Engineer: The target is a DUF559 domain-containing protein with this sequence: MRSGQTMAEAALWNLLRGRRLDGLKFRRQTPIGNYIADFVCLWPRLVIEADGGSHQNPEYDARRDAWFEAQGFKVLRFDNETCIHNPAFVRETIRKALR

The starting binder is a nanobody: QVQLQESGGGLVQAGGSLRLSCAASGSISSIDVMGWYRQAPGKQRELLASINNDGDTLYADSVKDRFTISRDNAKNTVYLQINSLKPEDTAVYYCNSGVLDDEGTLDIYWGQGTQVTVSS

How does it sit on the target?

Analyst: The structures and binding outcomes here are all computed, not measured. Numbering runs sequentially along each chain, without an antibody scheme.

The binder's Asp32 and Val33 in CDR1 rest against target Leu42. Target Trp43 is surrounded by binder Val33, Asp56 and Leu58 and hydrogen-bonds with binder Ser50, while Leu58 also covers target Pro44.

In CDR3, Asn96 hydrogen-bonds to target Arg45, Leu100 meets target Arg27, and Thr105 lies on target Pro31. Binder Leu106 forms a backbone-to-backbone hydrogen bond with that proline and contacts target Ile32 and Leu42, and binder Ile108 leans on target Arg45 and Phe73. From the framework, Tyr37 touches target Gly72 and Trp110 hydrogen-bonds to target Gln71. This design is our first template, meaning the best so far, on which each candidate is built.

Engineer: What happens with Gly104Arg and Leu106Ser, both in CDR3?

Analyst: The pair is expected to reduce affinity, so the template stays. Gly104 only grazes target Thr30 and Pro31, whereas Leu106 lies against target Ile32 and Leu42. The candidate has no reliable placement, leaving its new contacts unknown. Serine may suit that nonpolar patch poorly, or losing glycine may restrict the loop.

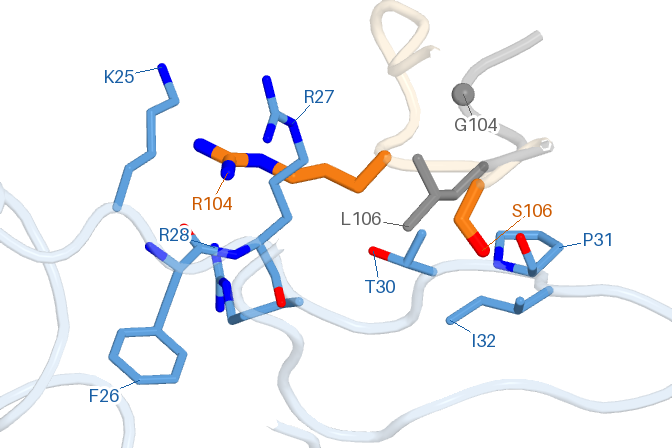
Leu106Ser and Gly104Arg are overlaid on the template's pose, with old side chains gray, new ones orange, and target residues, including Arg27, Pro31 and Ile32, blue. In every panel, a dashed line is a polar contact in that particular model; the description keeps to bonds found in a majority of the models.

Engineer: What about Ser97Glu with Thr105Arg, in the same loop?

Analyst: This candidate is expected to enhance affinity and becomes the template. Arg105 keeps threonine's contact with target Pro31 and adds a hydrogen bond to the backbone of target Gly33, a natural role for a long side chain tipped with donors. Glu97, like the serine, hardly reaches target Arg45. The new bond is a plausible cause, though the two mutations are not separated.

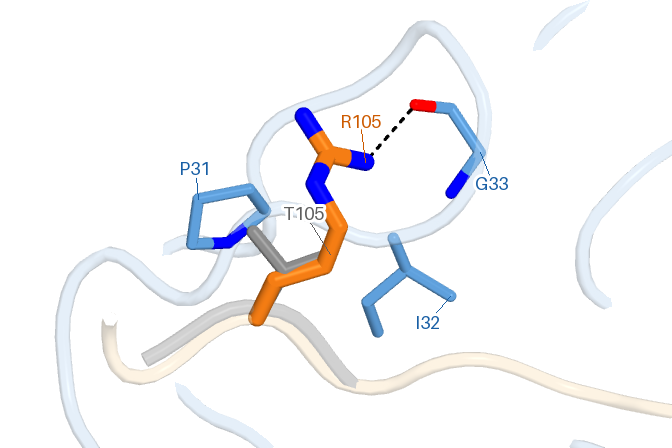
Thr105Arg is shown beside target Pro31, Ile32 and Gly33.

Engineer: How do Asn96Leu and Leu106Tyr in CDR3 fare?

Analyst: They are expected to reduce affinity sharply and are dropped. No dependable binding arrangement emerges. Leucine's side chain cannot reproduce the hydrogen bond from Asn96 to target Arg45, and tyrosine may be too large for the space by target Ile32 and Leu42.

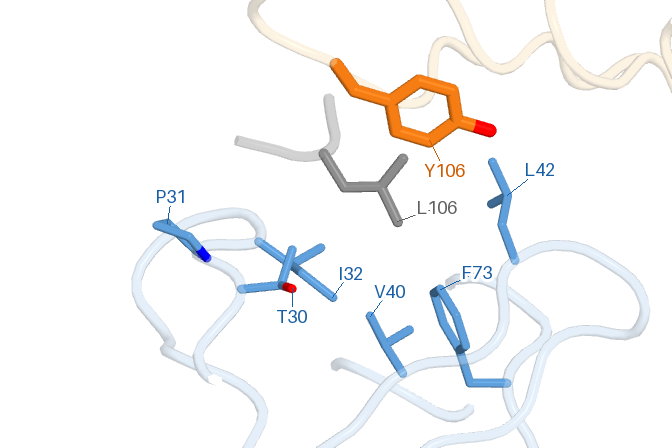
Leu106Tyr is overlaid on the template's pose near target Pro31, Ile32, Leu42 and Phe73.

Engineer: And Asn96Leu paired with Val33Ala in CDR1?

Analyst: A large reduction in affinity is expected here too, and neither is kept. Val33 touches target Leu42 and Trp43, which alanine would probably cover less well, and position 96 again loses its polar group. With the candidate's position uncertain, either mutation could be responsible.

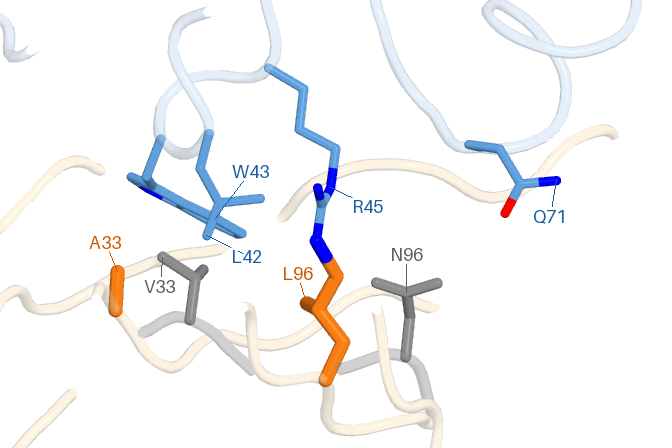
Val33Ala and Asn96Leu appear with target Leu42, Trp43, Arg45 and Gln71.

Engineer: Suppose Leu58Thr in CDR2 comes with Asn96Arg.

Analyst: That is expected to reduce affinity greatly, leaving the template unchanged. The complex cannot be modelled with confidence. Threonine offers less nonpolar surface than Leu58 for target Trp43 and Pro44, and arginine could set a positive charge against target Arg45, where asparagine makes a hydrogen bond.

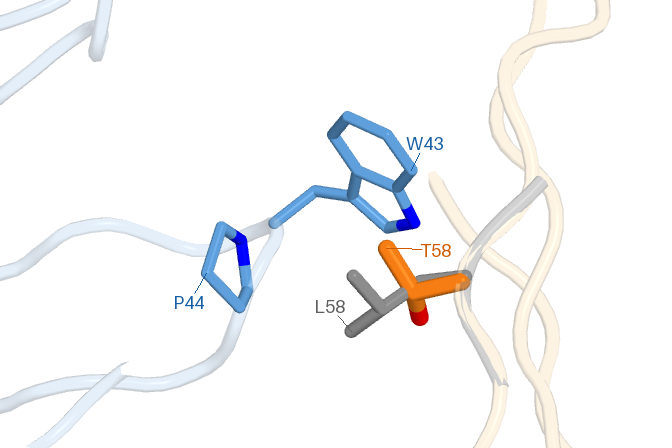
Leu58Thr is overlaid on the template's pose beside target Trp43 and Pro44.

Engineer: What do Asn52Gly and Leu58Phe do in CDR2?

Analyst: Together they are expected to reduce affinity severely, so both are set aside. Asn52 only brushes target Trp43, while Leu58 fits against it and target Pro44. The candidate finds no clear placement. A rigid phenyl ring may fit worse than leucine, and glycine may loosen the loop.

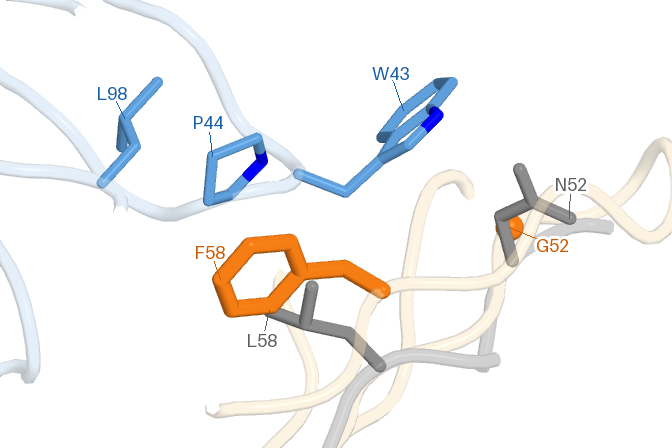
Leu58Phe and Asn52Gly are drawn with target Trp43 and Pro44.

Engineer: What if Leu58Phe is joined by Ser50Arg, also in CDR2?

Analyst: Reduced affinity is expected, and the template holds. Little Ser50 hydrogen-bonds to target Trp43, so this pair enlarges two side chains around the same ring. Crowding is a reasonable guess, but there is no trustworthy structure to confirm it.

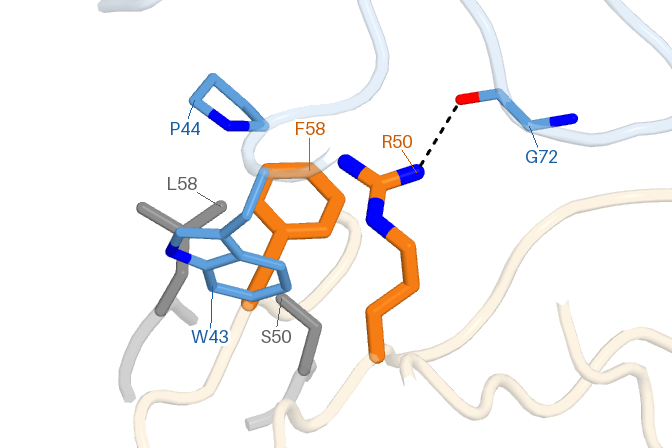
Ser50Arg and Leu58Phe are shown near target Trp43, Pro44 and Gly72.

Engineer: What does Leu106Ala do alone in CDR3?

Analyst: It is expected to reduce affinity strongly and is not adopted. The binder no longer settles convincingly on the target. Alanine could still make the backbone bond to target Pro31, so this template probably depends on leucine's side chain reaching target Ile32 and Leu42.

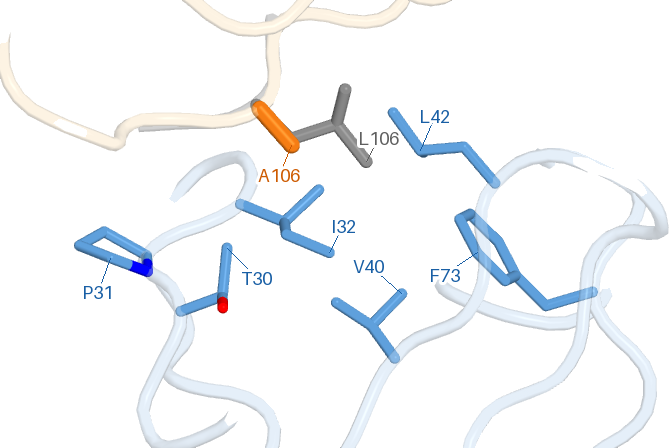
Leu106Ala appears among target Pro31, Ile32, Leu42 and Phe73.

Engineer: How about Leu58Phe with the CDR3 reversion Arg105Thr?

Analyst: This combination is expected to reduce affinity by a wide margin, so Leu58 and Arg105 stay. Its contacts are unresolved, but threonine lacks the bond to target Gly33 in the starting design. Phe58 may also sit badly on target Trp43 and Pro44: all the candidates carrying it fall behind, although none isolates it.

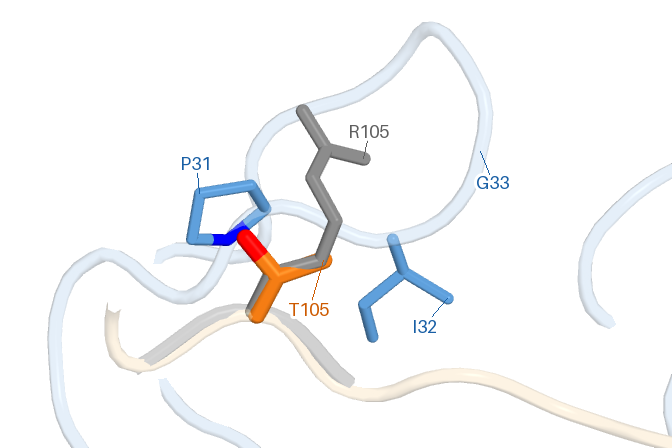
Arg105Thr is drawn next to target Pro31, Ile32 and Gly33.

Engineer: And Ile51Leu in CDR2 with Leu106Trp in CDR3?

Analyst: Much lower affinity is expected, and both are discarded. Ile51 has only marginal contact with target Trp43, making position 106 the likelier cause. Tryptophan's double ring may overfill the space by target Ile32 and Leu42, though no firm binding geometry is available to check.

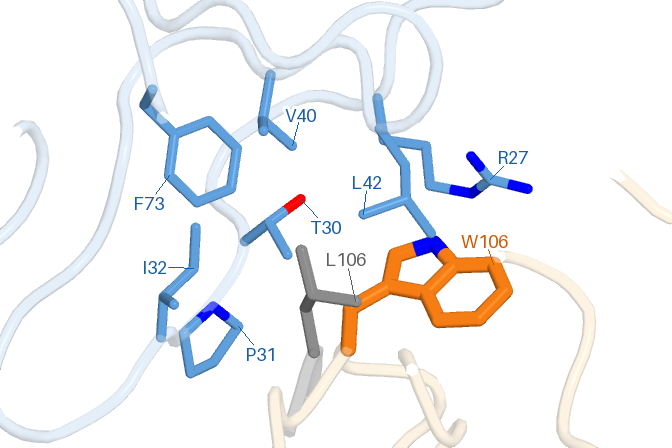
Leu106Trp is overlaid on the template's pose among target Pro31, Ile32, Leu42 and Phe73.

Engineer: What comes of Gly98Leu in CDR3?

Analyst: It is expected to enhance affinity and joins the template. Glycine scarcely meets target Leu42 and Arg45, whereas leucine nestles against both and against target Phe73. Binder Ile108 also gains contacts with target Ile32 and Gln71. The new side chain seems to fill a vacant, largely nonpolar space, to which even arginine can contribute its hydrocarbon stem.

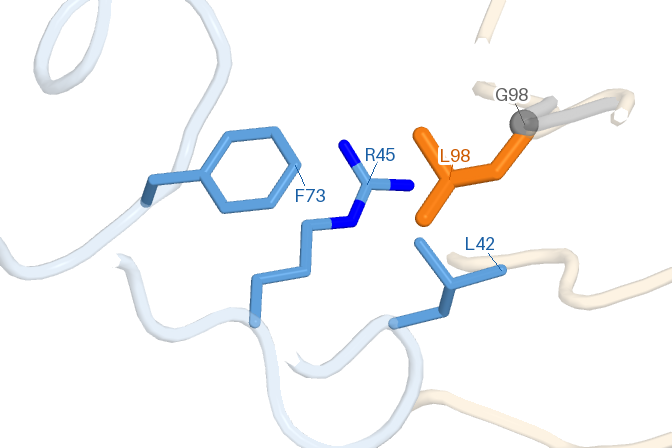
Gly98Leu is shown with target Leu42, Arg45 and Phe73.

Engineer: What does Leu106Ala do on this template?

Analyst: Now it is expected to enhance affinity, and it is carried forward. Ala106 retains the backbone bond to target Pro31 and still touches target Ile32 and Leu42. It gives up the contact Leu106 has with target Phe73 in this template, and binder Leu98 loses that contact too.

Those losses do not explain a gain. Perhaps Leu98 now supplies the nonpolar anchoring, and trimming position 106 relieves crowding. The same mutation can have opposite predicted effects depending on its neighbours.

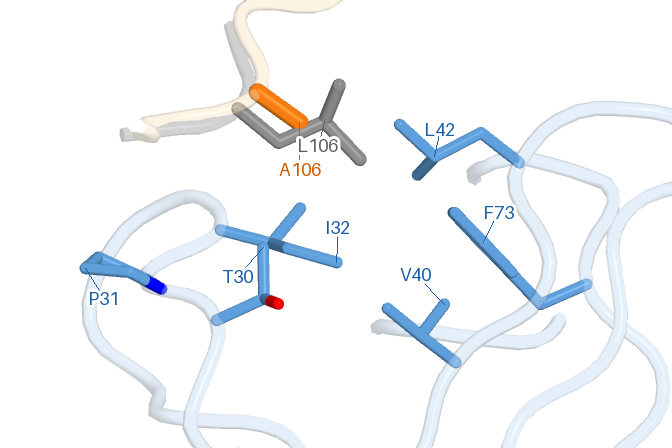
Leu106Ala is drawn against target Pro31, Ile32, Leu42 and Phe73.

Engineer: What about Ser50Val and Asp56Ile in CDR2?

Analyst: They are expected to reduce affinity substantially and are left out. Both new side chains lie against target Trp43, as the old ones do, but the hydrogen bond from Ser50 disappears. Tryptophan has a polar NH as well as a greasy surface, so making both neighbours nonpolar may leave that group unsatisfied.

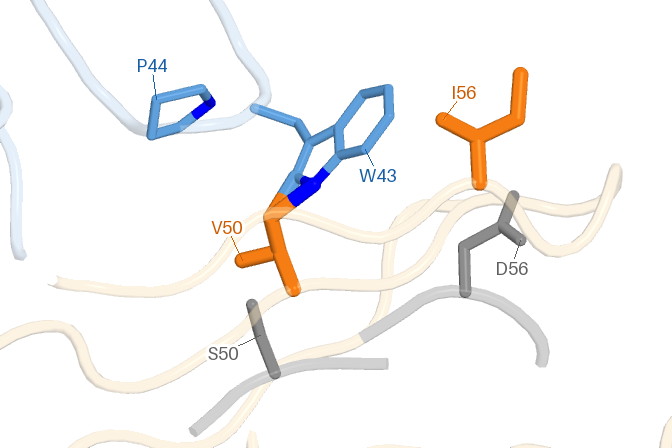
Ser50Val and Asp56Ile appear beside target Trp43 and Pro44.

Engineer: How does Ile31Tyr in CDR1 do with Asp107Asn in CDR3?

Analyst: Enhanced affinity is expected, making this the new template. Ile31 just skims target Arg27, while Tyr31 rests on target Leu42. Position 107 has no persistent target contact before or after, and binder Ser50 loses its packing against target Trp43 but keeps the hydrogen bond. An aromatic ring covering leucine is the visible gain, though removing the charge at 107 could also matter.

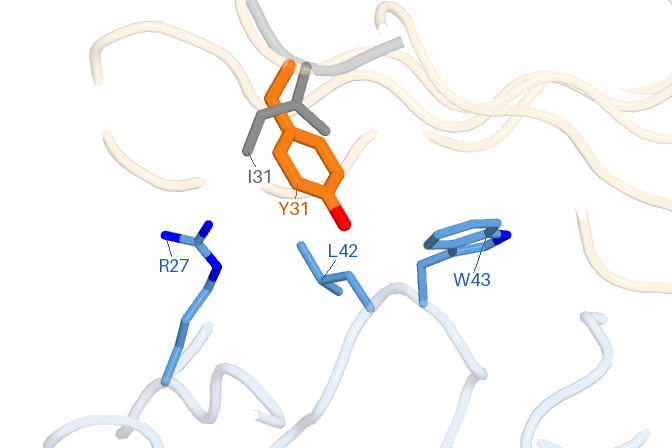
Ile31Tyr is shown near target Arg27, Leu42 and Trp43.

Engineer: How does Ser50Arg in CDR2 with Arg105Asp in CDR3 compare?

Analyst: The pair is expected to reduce affinity drastically and is not kept. No credible bound arrangement is found. Arginine may be too bulky to replace the serine that hydrogen-bonds to target Trp43, and short, acidic aspartate is unlikely to reproduce the bond from Arg105 to the backbone of target Gly33.

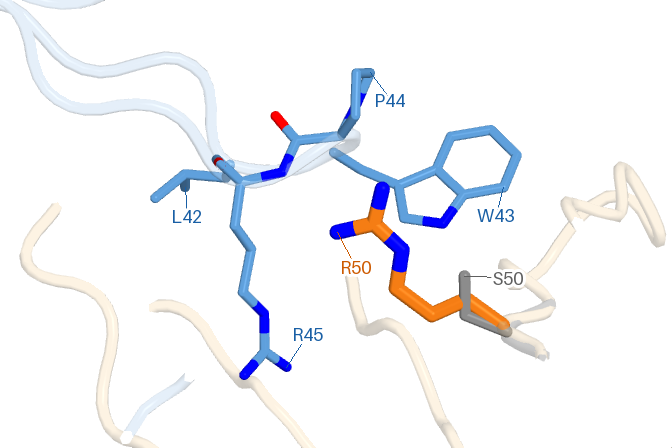
Ser50Arg is overlaid on the template's pose near target Leu42, Trp43, Pro44 and Arg45.

Engineer: What is the effect of Leu58Gly in CDR2?

Analyst: This mutation is expected to reduce affinity, so leucine remains. Where Leu58 covers target Trp43 and Pro44, glycine keeps only a glancing contact with the tryptophan. Binder Ala106 also loses touch with target Leu42, suggesting that Leu58 helps seat the wider interface.

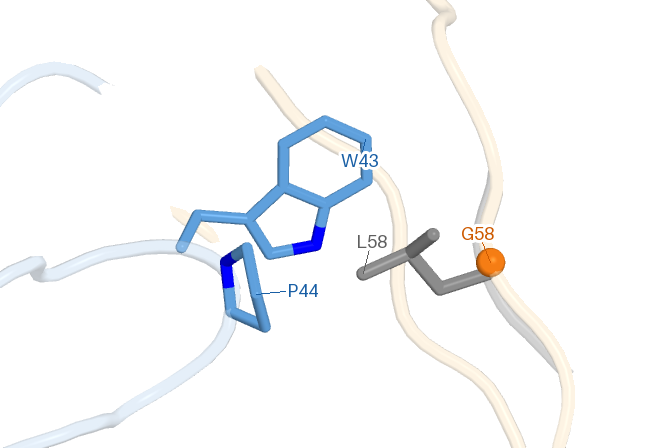
Leu58Gly is drawn with target Trp43 and Pro44.

Engineer: Which design comes out best overall?

Analyst: The best design carries Ile31Tyr, Ser97Glu, Gly98Leu, Thr105Arg, Leu106Ala and Asp107Asn. Together these are expected to enhance affinity greatly over the start, and the interface is modelled with confidence. Its sequence is: QVQLQESGGGLVQAGGSLRLSCAASGSISSYDVMGWYRQAPGKQRELLASINNDGDTLYADSVKDRFTISRDNAKNTVYLQINSLKPEDTAVYYCNELVLDDEGRANIYWGQGTQVTVSS

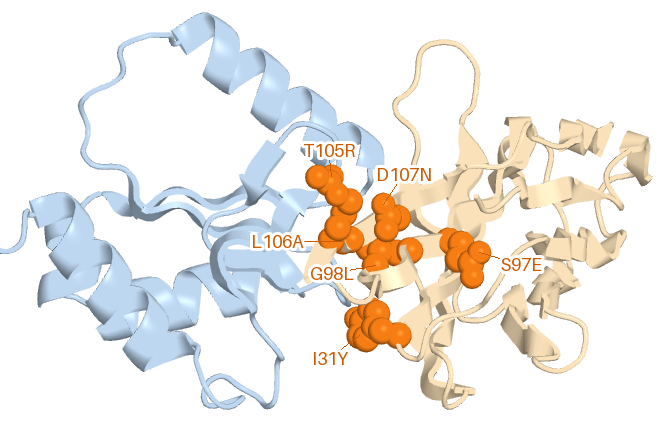
The whole final complex shows the target in pale blue and the binder in pale orange, with side chains that differ from the start as orange spheres.

Engineer: What does this target want from a binder?

Analyst: The predictions favor well-fitted nonpolar cover along target Leu42, Trp43 and Pro44, supplied by binder Tyr31, Val33, Leu58 and Leu98, with binder Ile108 on target Phe73. They also favor keeping polar partners: binder Ser50 for target Trp43, binder Asn96 and Tyr37 for target Arg45, binder Trp110 for target Gln71, and the long binder Arg105 for the backbone of target Gly33.

Binder position 106 pairs its backbone with target Pro31, and prefers leucine when position 98 is glycine but alanine once Leu98 is present. The predictions disfavor stripping the side chain from 58. They also argue against aromatic rings at 58 or 106 and against replacing Ser50 or Asn96 with nonpolar residues or arginine, although that evidence comes from paired mutations.